Nanobody design against a betaproteobacterial lysozyme inhibitor

The starting design was a 116-residue nanobody (VHH), modelled with all three CDR loops against a lysozyme inhibitor from Betaproteobacteria. The structures and binding outcomes described here were all predicted by computer, and none was measured.

Target sequence: MLRIATLLLLCSLPALGNELFIGTVSRHGTQLVLTRCDAAKNRYLLVDAEGSRQPVLPSLLNAGLDPQRPTYLALFAKYDARHGRDYLIVSAVKHLEQGRSCHLPD

Starting nanobody: EVQLVESGGGLVQAGGSLGLSCSASGLPFRYSFFGWYRQAPGKQREFVARILTSGYTDYADTVKGRFTISRDNAKNTVYLQMNSLKPEDTAVYYCSSDDFPDDEYWGQGTLVTVSS

Residues are numbered sequentially along each chain, not by an antibody scheme. In CDR1, P28 and Y31 lay on the target patch formed by D80, R82, H83 and Y87, while F33 rested against target T30, V47 and L57. CDR2 followed the target from V47 through a loop to the helix carrying P58 and L61, and framework N73 hydrogen-bonded to target E50. In CDR3, D98 hydrogen-bonded to target T30, F100 lay across the target's strands, and D99 and D102 formed salt bridges with target R85. Each mutant was compared with the best design so far, called the reference.

The first mutant combined F33M in CDR1 with F100L in CDR3. F33 had touched target T30, V47 and L57, and F100 had covered target H28, Q31, V33, R43 and L45. Predicted binding was far weaker, and the starting design remained the reference. The mutant could not be placed reliably on the target. Two flat rings had given way to aliphatic side chains, which probably cost packing, but the pairing hid each mutation's share.

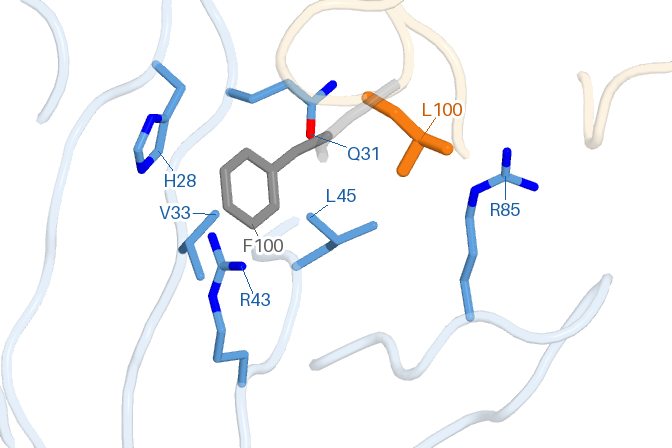
F100L beside target H28, Q31, V33, R43, L45 and R85, with the old side chain gray, the new one orange and target residues blue. Each close-up shows one of several predicted models, with close polar atoms joined by dashes; the discussion ignores those that don't recur across predictions.

F33L alone changed the ring that met target T30, V47 and L57. Computed binding went down sharply, and no dependable pose emerged. Leucine is also hydrophobic, so this site seemed to need the size or flat shape of phenylalanine as well.

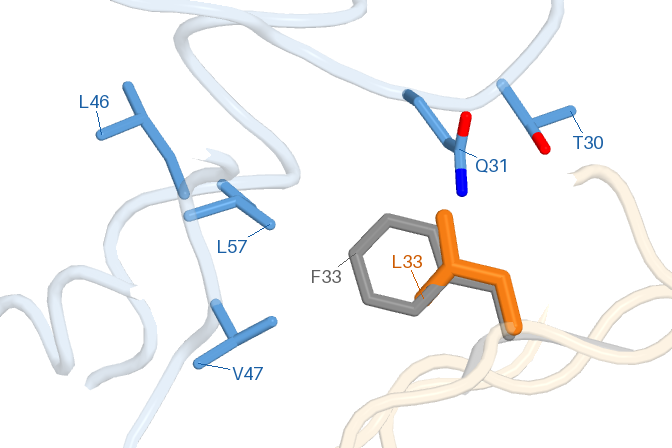
F33L among target T30, Q31, L46, V47 and L57.

D102E lengthened a CDR3 acid that had paired with target R85. The mutation was predicted to be harmless but brought no gain, so D102 was kept. E102 made no steady contact with the target, and binder F100 lost its contact with target H28. The salt bridge from position 102 therefore appeared to contribute little, perhaps because binder D99 also paired with that arginine.

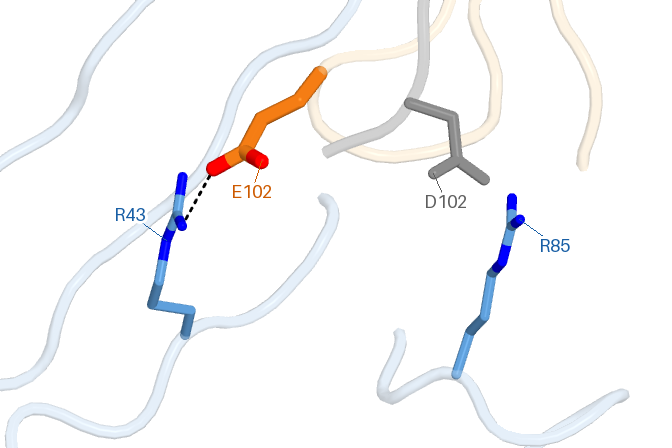
D102E near target R43 and R85.

In CDR2, Y56R replaced a tyrosine that had leaned on P58 in the target's helix. Predicted affinity was much lower, and the binding orientation became uncertain. Aromatic rings stack well against proline, and a flexible, charged arginine was probably a poor substitute.

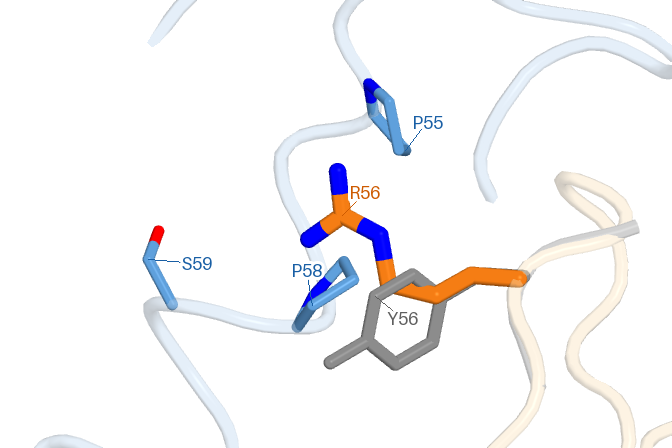
Y56R laid onto the reference pose, with target P55, P58 and S59.

L27M in CDR1 was paired with T53L in CDR2. L27 had only grazed target H83, whereas T53 had touched target V47 and hydrogen-bonded to the backbone of target D48. The pair was predicted to be very harmful and gave no reliable complex. Loss of the small, polar threonine was the likelier cause, although neither mutation was tested alone.

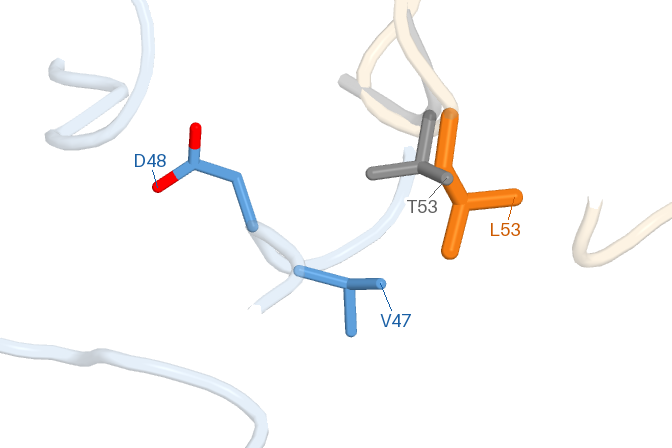
T53L next to target V47 and D48.

F100Y added a hydroxyl to the CDR3 ring that lay on target H28, Q31, V33, R43 and L45. Computed binding went up by a large margin, and this mutant became the reference. Y100 still rested on target H28, Q31, V33 and L45, but now hydrogen-bonded to target R43, while its backbone bonded to target R85. A somewhat larger aromatic side chain with a polar group probably suited this patch, where hydrophobic and polar residues lie side by side.

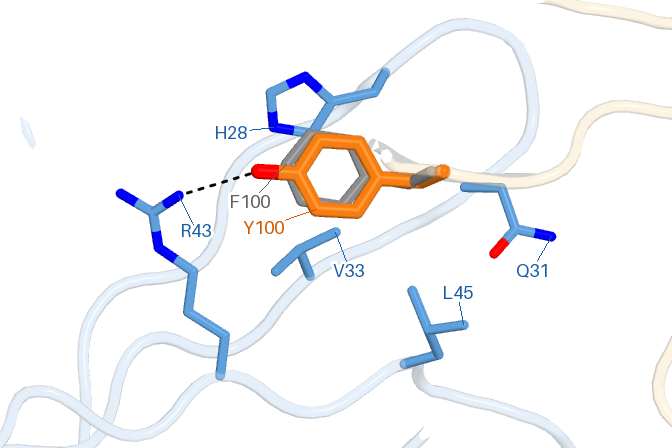
F100Y against target H28, Q31, V33, R43 and L45.

With Y100 carried forward, Y31V changed a CDR1 tyrosine that had hydrogen-bonded to target D80 and nestled among target D80, R82, Y87 and I89. Predicted binding was much weaker, with no trustworthy placement. Valine lacks the hydroxyl and was probably too short to span the surface that the ring had covered.

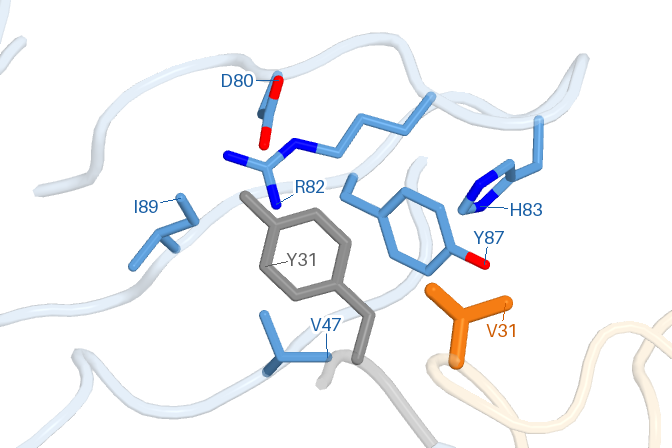
Y31V with target V47, D80, R82, H83, Y87 and I89.

The next mutant carried R30P in CDR1 and L52I in CDR2. In the reference, R30 formed a salt bridge with target E50, and L52 lay against target P58 and L61. Predicted affinity was far lower, and the new contacts could not be established. Proline removes the charge and restricts the backbone, while isoleucine branches closer to the main chain than leucine. Either change could have disturbed the fit.

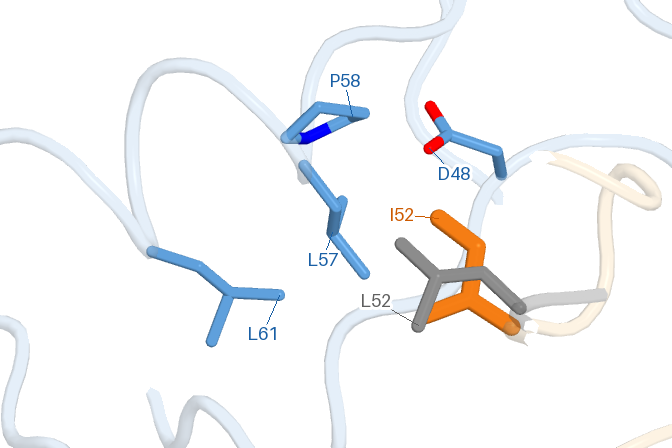
L52I beside target D48, L57, P58 and L61.

S54P altered a CDR2 serine that had touched target P55 and shared a main-chain hydrogen bond with target G51. Computed binding went down steeply, leaving no well-defined pose. Proline has no backbone NH to donate and limits the shapes a loop can take, so it may have prevented the close approach of the two backbones.

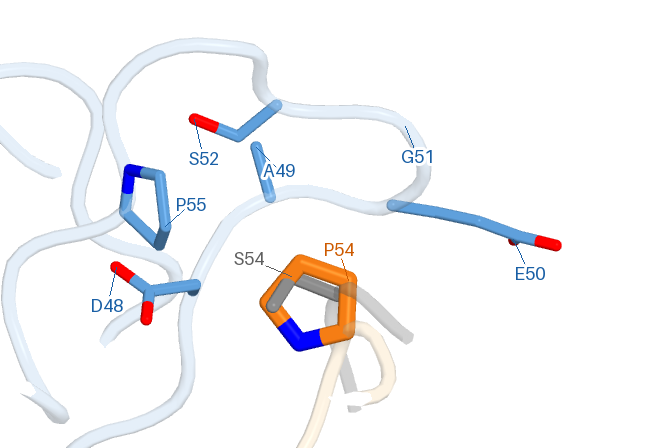
S54P by target D48, A49, E50, G51, S52 and P55.

S54V put a branched hydrophobic residue at the same contact with target G51 and P55. This mutation was predicted to be very harmful, and the complex was again uncertain. Valine retains the backbone NH, so the loss of that group could not explain both results. More likely, the position needed a side chain as small as serine, or the loop shape that serine allowed.

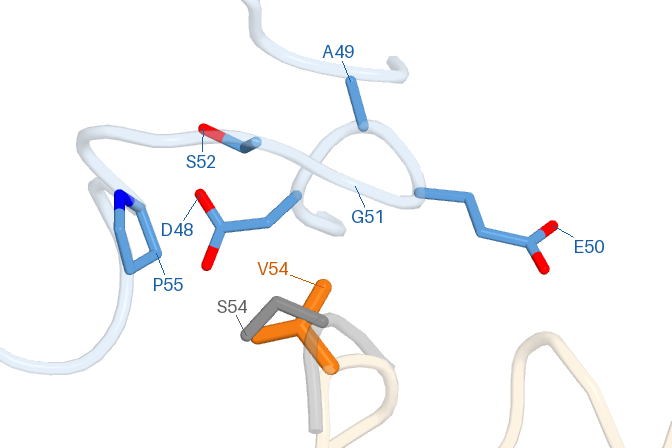
S54V by target D48, A49, E50, G51, S52 and P55.

In CDR1, P28N exchanged a proline that sat against target H83 in the reference. Predicted binding was far weaker, and the nanobody had no clear position on the target. So modest a contact did not readily explain the size of the loss. The proline may also have held CDR1 in shape.

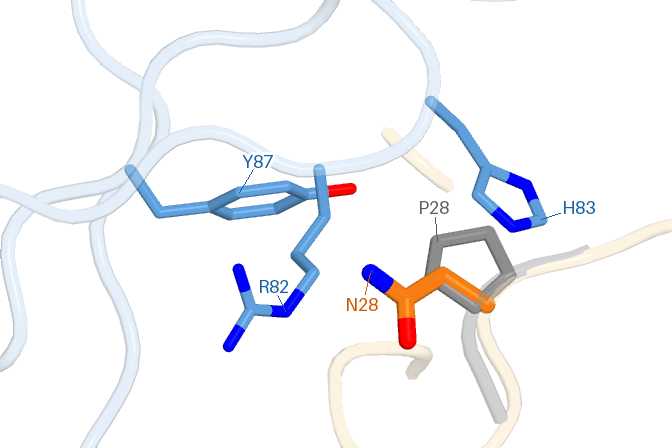
P28N laid onto the reference pose, with target R82, H83 and Y87.

L27D and Y100M were made together. L27 had brushed target H83, while Y100 had covered target H28, Q31, V33 and L45 and hydrogen-bonded to target R43 and, through its backbone, R85. The mutant had much lower predicted affinity and no dependable pose. Removing the ring at position 100 was a plausible cause, as in the mutant containing F100L, but the new charge in CDR1 could also have mattered.

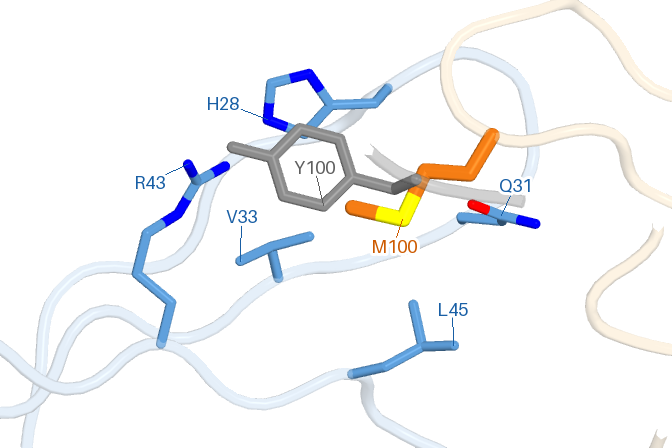
Y100M among target H28, Q31, V33, R43 and L45.

T53V swapped a hydroxyl for a methyl group in the residue that had contacted target V47 and the backbone of target D48. Computed binding went down greatly, and no bound arrangement could be trusted. Because valine and threonine have nearly the same shape, the result pointed to the hydroxyl and its likely bond to the target backbone.

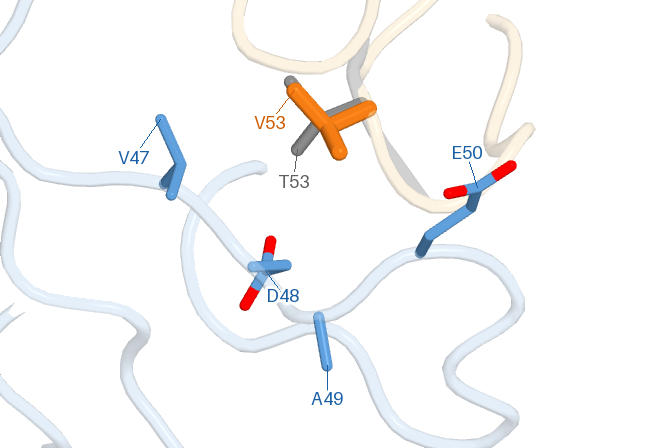
T53V near target V47, D48, A49 and E50.

R50N shortened and neutralized a CDR2 arginine that had rested on target T30, close to the like charge of target R27. The change was predicted to be strongly harmful, and the pose was unresolved. Any relief from repulsion was apparently outweighed, perhaps by the loss of the long side chain's packing or of its support for neighboring binder residues.

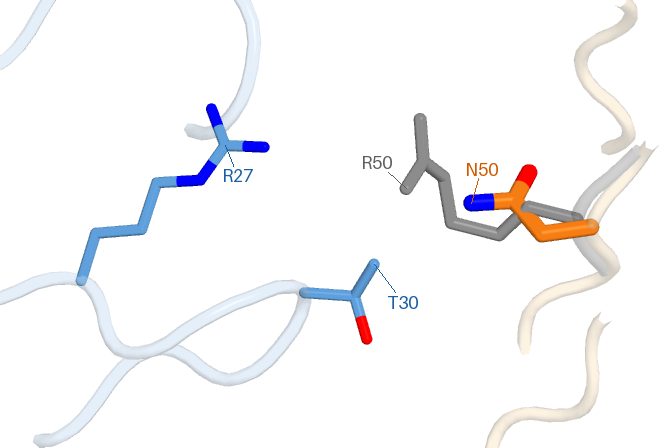
R50N with target R27 and T30.

D99E and Y100W changed adjacent CDR3 residues. D99 had formed a salt bridge with target R85, and Y100 had lain on target H28, Q31, V33 and L45, with hydrogen bonds to target R43 and R85. Predicted binding was stronger, and the double mutant became the reference. E99 lacked the salt bridge but bonded to target R85 through its backbone. W100 kept its own backbone bond to that arginine and covered the same patch, now packing against target R43 instead of hydrogen-bonding to it. The broader ring and the added backbone bond may have more than repaid the lost polar contacts, though neither mutation could be credited alone.

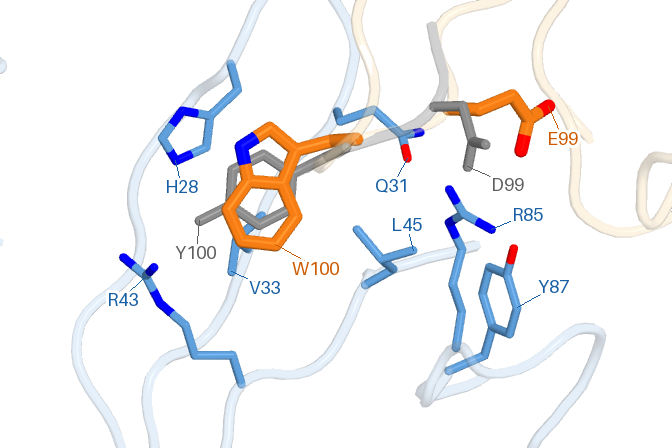
D99E and Y100W with target H28, Q31, V33, R43, L45, R85 and Y87.

On the reference carrying E99 and W100, G26A was combined with S54E. G26 had made only glancing contact with target H83, and S54 still met target G51 and P55. Predicted affinity was far lower, with no reliable placement. A poor fit for the larger glutamate would agree with the other substitutions at position 54, but replacing glycine could also have strained CDR1.

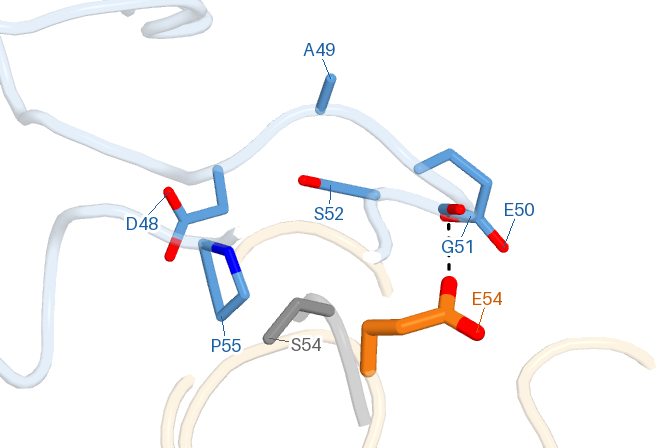
S54E by target D48, A49, E50, G51, S52 and P55.

Y31N and T53F took a ring out of CDR1 and put one into CDR2. Y31 had touched target V47, D80, R82, Y87 and I89 and hydrogen-bonded to that aspartate, while T53 had engaged target V47 and the backbone of target D48. Computed binding went down a long way, and the pose was in doubt. Both positions had been sensitive to single mutations, so the lost tyrosine and the lost threonine hydroxyl may each have contributed.

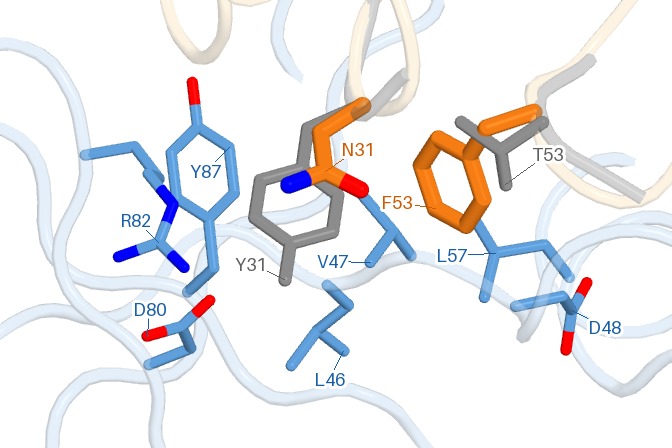
Y31N and T53F laid onto the reference pose, with target L46, V47, D48, L57, D80, R82 and Y87.

The best design overall differed from the start by D99E and F100W, the latter reached by way of tyrosine. Its predicted binding was far stronger than that of the starting nanobody, and its interface was modelled with moderate confidence.

Final nanobody: EVQLVESGGGLVQAGGSLGLSCSASGLPFRYSFFGWYRQAPGKQREFVARILTSGYTDYADTVKGRFTISRDNAKNTVYLQMNSLKPEDTAVYYCSSDEWPDDEYWGQGTLVTVSS

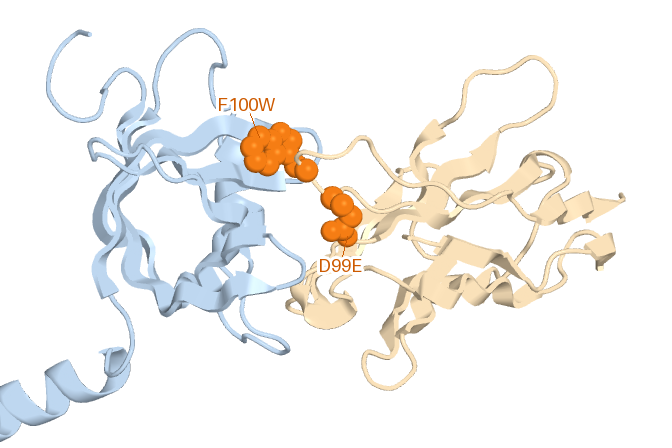
The whole final complex, with the target pale blue, the binder pale orange and the side chains changed by D99E and F100W as orange spheres.

For this target, the predictions favored a large aromatic residue at binder position 100, lying on target H28, Q31, V33, R43 and L45, with the CDR3 backbone bonded to target R85. Tyrosine did much better there than phenylalanine, and tryptophan together with E99 did better still. Individual salt bridges to target R85 seemed less important, since the one from binder position 102 was lost without predicted cost and the one from position 99 was absent from the best design.

Elsewhere the predictions favored the binder's original residues: rings at Y31, F33 and Y56, a hydroxyl at T53, a small serine at position 54, proline at 28 and arginine at 50. Binder G26, L27, R30 and L52 were changed only in pairs, so their own requirements remained open. The changes to avoid, on these predictions, were trading interface rings for non-aromatic side chains, removing the hydroxyl that faced the backbone of target D48, and adding bulk or rigidity where CDR2 met target G51.